User: An aspartate sits in a target loop, facing a nanobody's arginine. The target is a nucleic acid-binding protein from Chloroflexota.

Target: MSRANSHIPTRTCVICRSKRPKNELLRLVKMPEGTVELDRSGRLNGRGAYICSNCDLLDDTRSNIQVHKSRLTKALKTEIDSSTLTRISKAISSQA

Starting nanobody: QVQLVETGGGLVQAGGSLRLSCAASGSISSISRVGWFRQAPGKEREFVATINWSGGSTYYADSVKGRFTISRDNGKNMVYLQMHSLKPEDTAIYYCAARPKFNYGNAAPYNYWGQGTQVTVSS

The predicted pose of the binder on its target:
Amino acid sequence: MSRANSHIPTRTCVICRSKRPKNELLRLVKMPEGTVELDRSGRLNGRGAYICSNCDLLDDTRSNIQVHKSRLTKALKTEIDSSTLTRISKAISSQA
Amino acid sequence: QVQLVETGGGLVQAGGSLRLSCAASGSISSISRVGWFRQAPGKEREFVATINWSGGSTYYADSVKGRFTISRDNGKNMVYLQMHSLKPEDTAIYYCAARPKFNYGNAAPYNYWGQGTQVTVSS
């Protein structure tokens, strides 16, 4: 039913801090084996963090990349190294 | 509605250079990224390069890194792909594509595509 969509919970983007319905955000997940992946289906098991599609983990023109890294570390409860940030940012930005 | 038109394709000898242009029009305030993709006959479309619409971040496929440069002209709603040291394996139809700022109910794929421009690199 169309009214079921009015119950979509909100989440906060780790980059810009905007609160949006979670179906408008990209989800990053810490997998049980410890890797961080982009969860396009919403079905991956694990702790999630959310980011707007127009935000970029490696864009330092508006905020420090270390702040993005720190927010992801806090949200996912795992240390995020630079190679992981680069891999995830490229995956988000290059998906056709 | 966003419209994208590619120009600048053509025939070039190996080692040569070309610059592709992508003109964006319509609801351009809704764009977050513009990218270049290419498709050779019988192969799947592959990522080439992408740039944030506001500027700053660029990403390249490993096969073109160091040879291709993506850039944006803020005043003209244009995105360019400067290609140097072209190889025969760069032969493909090159597509400009745009990603919206928000993609309700779907993670932000490239939703708007141009018609493509042919690049042919001869030996």

What surrounds that aspartate?

Expert: All structures and outcomes here are computed, not measured. Numbering runs sequentially along each chain, without an antibody scheme. The aspartate, target D56, forms a salt bridge with binder R33 and hydrogen bonds with binder S57 and Y59. The nanobody also covers the target helix from S89 to S94 and the tail beyond. This design is the initial baseline.

User: What does S32A+Y104D do, in the binder's CDR1 and CDR3?

Expert: Predicted binding is essentially unchanged, so the baseline stays. Alanine rests against target N54 as serine did, suggesting the hydroxyl is dispensable. Position 104 loses its contact with target E24, while binder Y110 gains one with target A96.

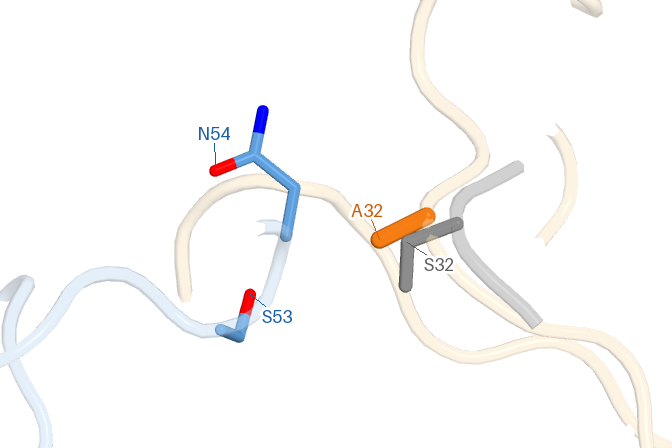
S32A beside target S53 and N54, with the old side chain gray, the new one orange and target residues blue. Each close-up shows one of several predicted models, with close polar atoms joined by dashes; some don't hold up in repeat predictions, and the text doesn't count them.

User: And R33S+A108L?

Expert: It ranks lower, with no reliable pose. Serine cannot replace arginine's salt bridge to target D56, a plausible cost, though CDR3 position 108, previously without a steady contact, changes too.

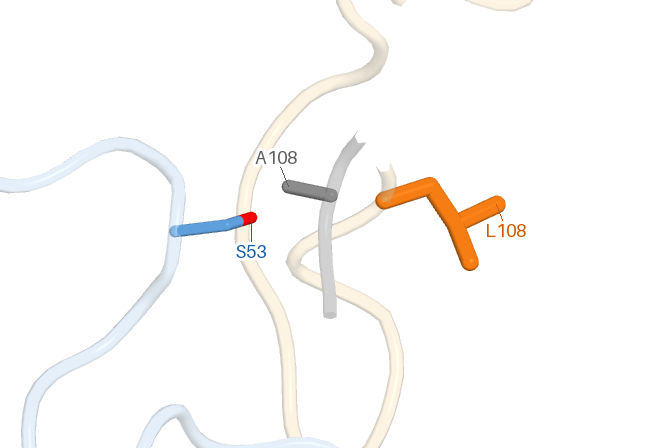
A108L near target S53, overlaid on the baseline pose.

User: What about K101S+Y104N+Y110S, all in CDR3?

Expert: The calculation disfavors it and cannot place it confidently. In the baseline, K101 grazes target N54, Y104 meets target E24, and Y110 hydrogen-bonds to the target S93 backbone. All become shorter, and their effects cannot be separated.

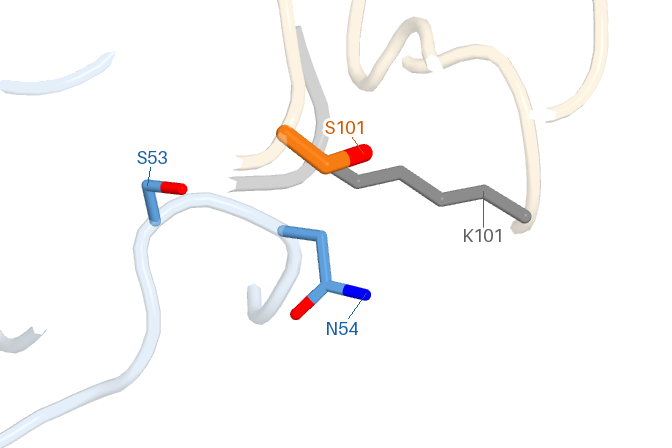
K101S near target S53 and N54, overlaid on the baseline pose.

User: How does G105L+A108N fare?

Expert: It comes out behind in the prediction, without a dependable pose. Binder G105 only brushes target N23 and A108 has no steady partner, so the old contacts explain little.

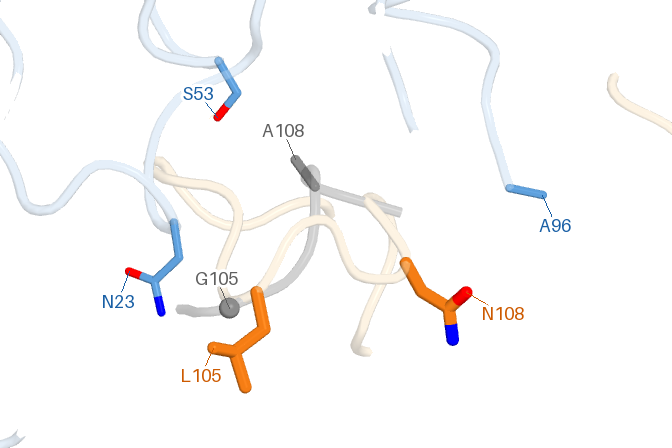
G105L+A108N with target N23, S53 and A96.

User: And S57K+K101S?

Expert: Predicted binding is reduced, and the pose is uncertain. Lysine might seem suited to acidic target D56, but it replaces a CDR2 serine already hydrogen-bonded there. K101S may also contribute.

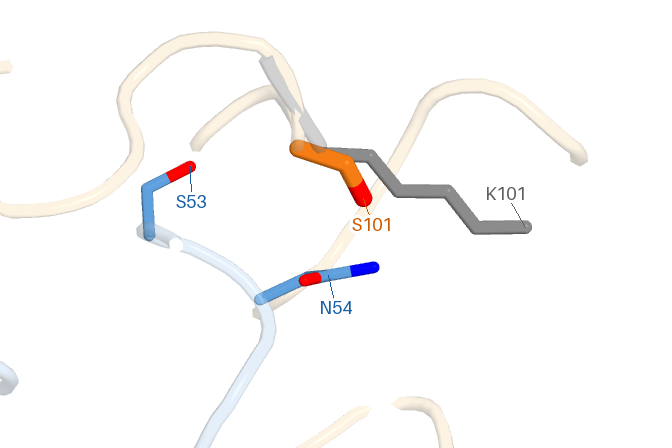
K101S beside target S53 and N54, placed on the baseline pose.

User: What happens with S32K+T50A?

Expert: This variant ranks lower and has no trustworthy placement. Lysine may crowd the spot beside target N54, where serine and alanine fit, while CDR2 position 50 loses bulk against target S93. The baseline is still the starting design.

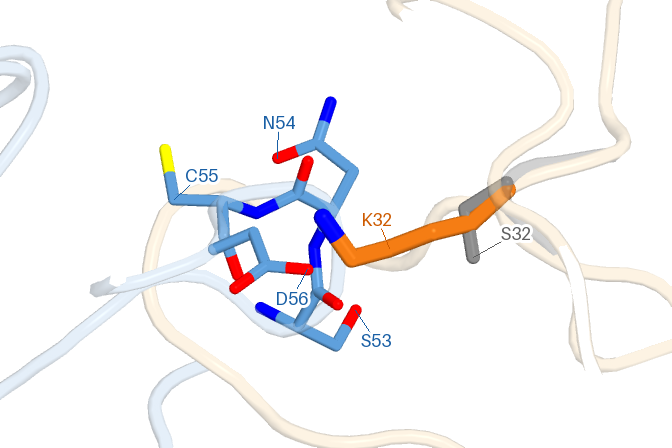
S32K near target S53, N54, C55 and D56, overlaid on the baseline pose.

User: What about S54K+N103P+G105L?

Expert: It ranks higher and becomes the baseline. Binder L105 makes a backbone-to-backbone hydrogen bond with target N23 and lies against target L25 and L26, suitable company for a nonpolar side chain. Position 103, previously unengaged, now sets proline against target S53, perhaps stiffening CDR3. Binder K54 has no steady partner, where serine skimmed target D59. G105L also appeared in a lower-ranking variant, so context seems to matter.

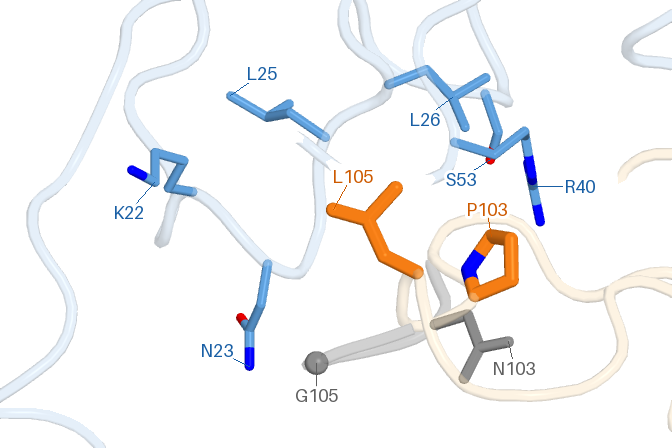
G105L and N103P with target K22, N23, L25, L26, R40 and S53, the old binder overlaid on the new pose.

User: And S57L+Y104N?

Expert: Predicted binding is improved, and both edits are carried forward. Binder position 57 trades its hydrogen bond to target D56 for broader contact with target D56, L58 and D59. Position 104 lets go of target N23 and E24. Leucine meeting leucine is a plausible source of the gain, although neither edit is isolated.

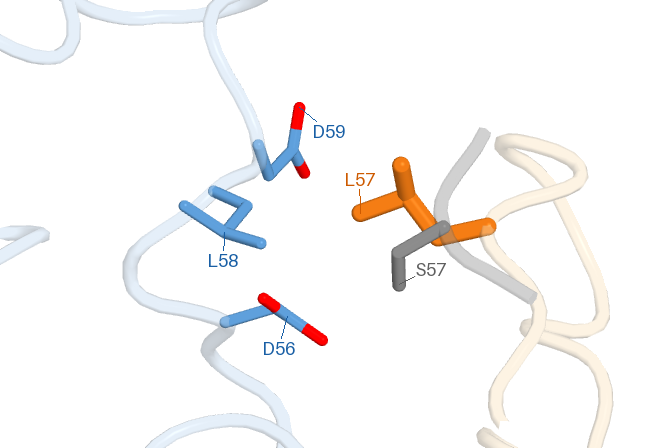
S57L with target D56, L58 and D59.

User: How about L57N+K101N+A108V?

Expert: It ranks far lower, with no credible pose. Polar asparagine replaces the leucine next to target L58. Also edited are K101, whose backbone bonds to target S53 in this baseline, and A108, which grazes target A96.

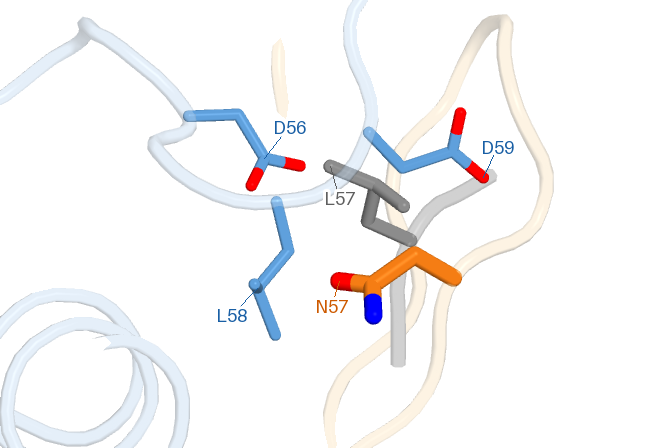
L57N with target D56, L58 and D59.

User: What does T50S+L57F do?

Expert: It is predicted to be highly damaging, and the pose is unresolved. Phenylalanine stays nonpolar, but its rigid ring may fit poorly over target D56, L58 and D59. Serine also trims the side chain facing target S93.

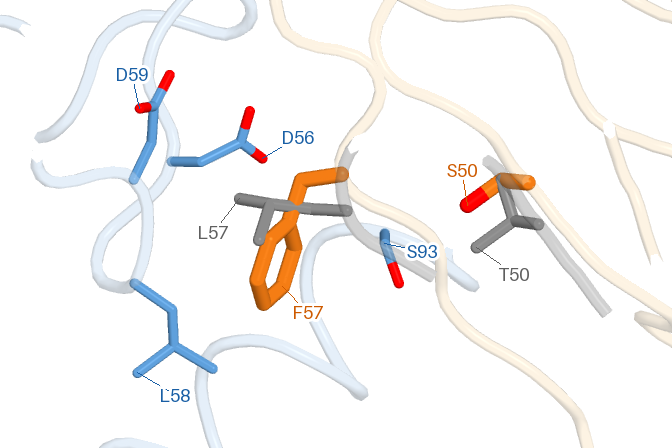
L57F and T50S with target D56, L58, D59 and S93.

User: And T50N+Y59R+R99Y?

Expert: The calculation strongly disfavors it and finds no convincing placement. Binder Y59 spans target D56 and the helix at S89, K90 and S93, so arginine there could put like charges together near K90. The edits also remove R99, which bonds to the target I92 backbone, and alter the T50 contact with target S93.

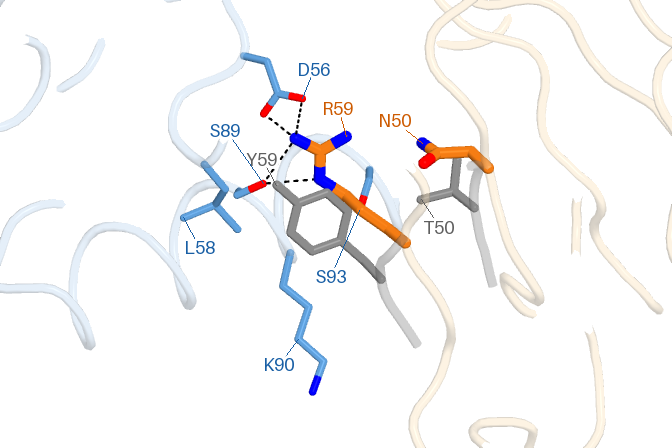
Y59R and T50N with target D56, L58, S89, K90 and S93.

User: What about A108W+P109H?

Expert: It ranks lower. Tryptophan reaches target L26, L38, R40 and Q95, and histidine keeps proline's contacts while bonding to the target A96 backbone. However, binder L105 loses target E24, L25 and L26. The larger residues appear to displace an existing contact patch.

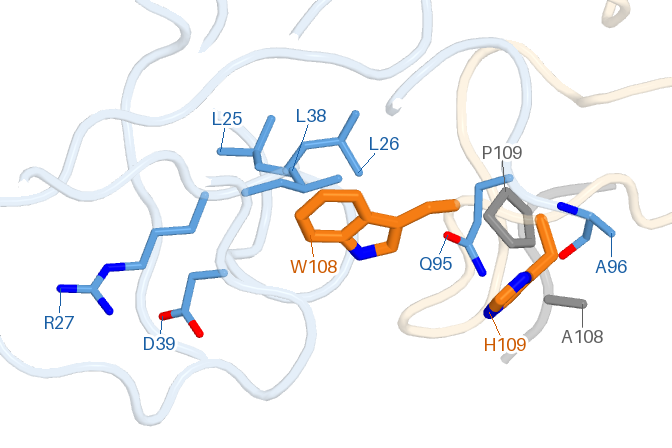
A108W+P109H with target L25, L26, R27, L38, D39, Q95 and A96, the old binder overlaid on the new pose.

User: How does Y59S+K101Q+P109Y do?

Expert: It comes out far behind in the prediction, lacking a reliable pose. Serine is probably too short to link target D56 to the helix as tyrosine does. The residues facing target N54 and the Q95–A96 tail change too, so the cause is unsettled.

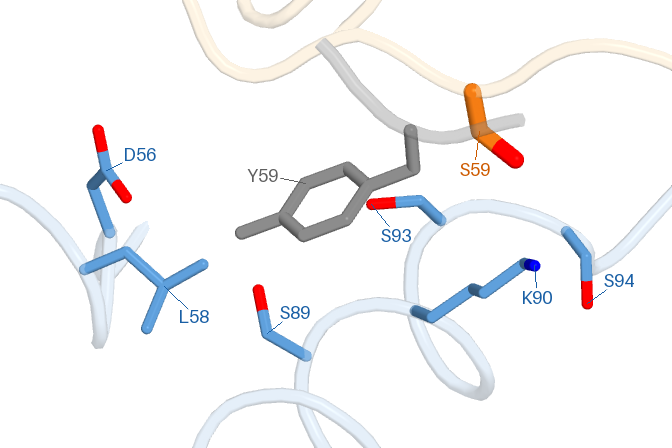
Y59S with target D56, L58, S89, K90, S93 and S94.

User: And R99N+P103D+Y110H?

Expert: Predicted binding is greatly reduced, with no dependable placement. Binder R99 and Y110 bond to the target backbone at I92 and S93, which shorter replacements may not reach. The proline against target S53 also goes.

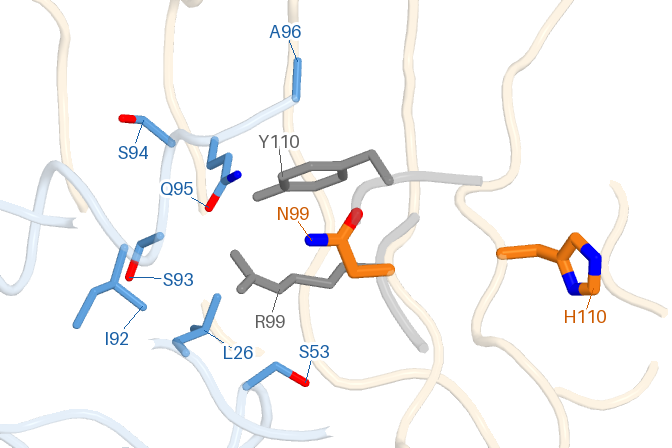
R99N and Y110H with target L26, S53 and I92 through A96, overlaid on the baseline pose.

User: What happens with S32A+L57G+A108D?

Expert: It ranks far lower, and its pose is uncertain. S32A was tolerated earlier, which points toward the other edits. Glycine leaves no side chain to cover target L58, and aspartate adds charge near the target's tail.

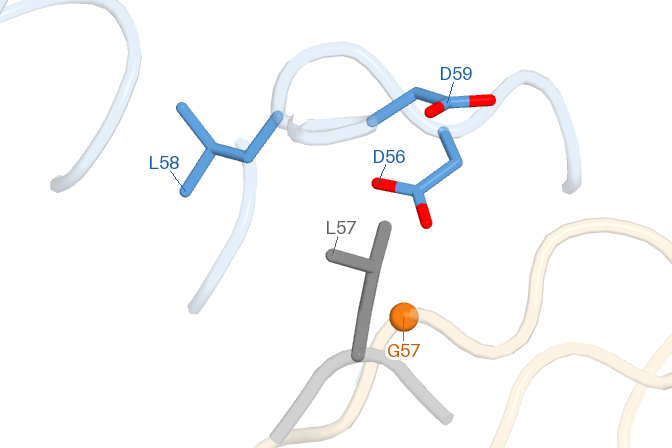
L57G with target D56, L58 and D59.

User: What about T50N+Y110N?

Expert: It is predicted to be tolerated, ranking about level, so the baseline stays. Binder N50 still touches target S93, but N110 gives up tyrosine's contacts with target S93, Q95 and A96. Binder R33 gains hydrogen bonds to the target S53 and C55 backbone, which may compensate.

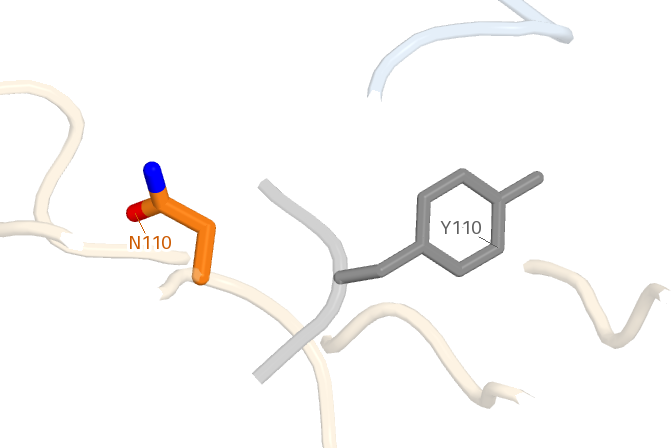
Y110N, the old binder overlaid on the new pose, with no target residue close enough to draw.

User: And T50S+G55S+N111A?

Expert: The calculation favors it, making it the baseline. Binder S50 only skims target S93, S55 newly brushes target D59, and position 111 remains without a steady partner. Binder R33 gains hydrogen bonds to target S93 and the S53 and C55 backbone, so the benefit may be indirect. Since T50S is present here, L57F looks the likelier cause of their earlier joint drop.

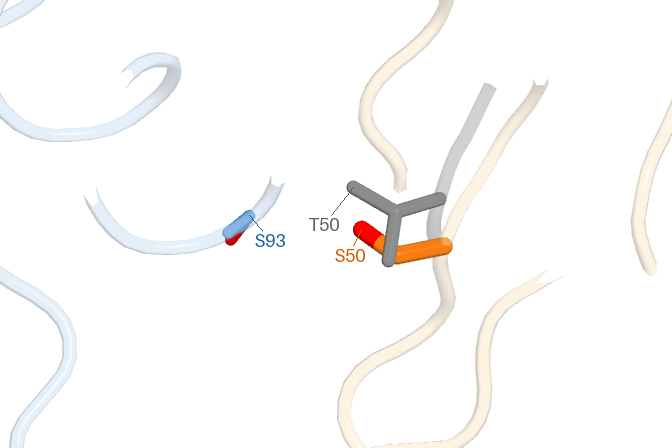
T50S with target S93.

User: Which design is best overall?

Expert: That one, carrying T50S+S54K+G55S+S57L+N103P+Y104N+G105L+N111A. It ranks far higher than the start, with a moderately confident predicted interface.

Final nanobody: QVQLVETGGGLVQAGGSLRLSCAASGSISSISRVGWFRQAPGKEREFVASINWKSGLTYYADSVKGRFTISRDNGKNMVYLQMHSLKPEDTAIYYCAARPKFPNLNAAPYAYWGQGTQVTVSS

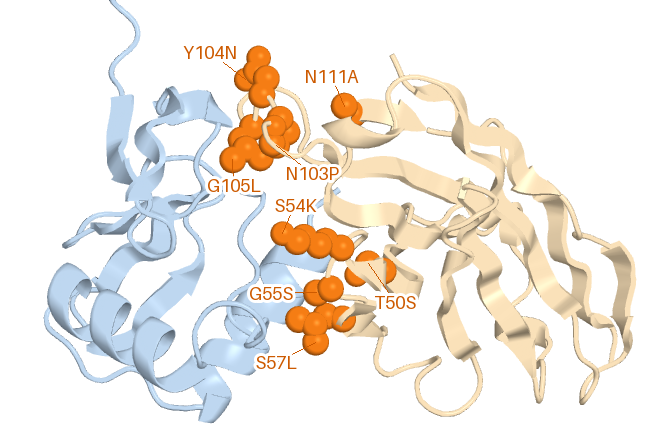
The final complex, target pale blue and binder pale orange, with side chains that differ from the start as orange spheres.

User: What does this target want from a binder?

Expert: The predictions favor surrounding target D56 with arginine at binder position 33 for a salt bridge, tyrosine at 59 to link it to the helix, and leucine at 57 to cover neighboring L58. In CDR3, they favor proline at 103 against target S53, leucine at 105 against target L25 and L26, and arginine at 99 reaching the backbone at the helix end. The binder's framework adds a D62 salt bridge to target K90 and aromatic contacts with target S94 and A96, though those residues are never varied.

Binder positions 50, 104 and 110 allow some substitution. The predictions argue against replacing R33, Y59 or R99, and against swapping L57 for glycine, asparagine or phenylalanine. Every variant that changes K101 or enlarges A108 also ranks lower. Because edits always come in groups, these preferences for individual positions remain inferences.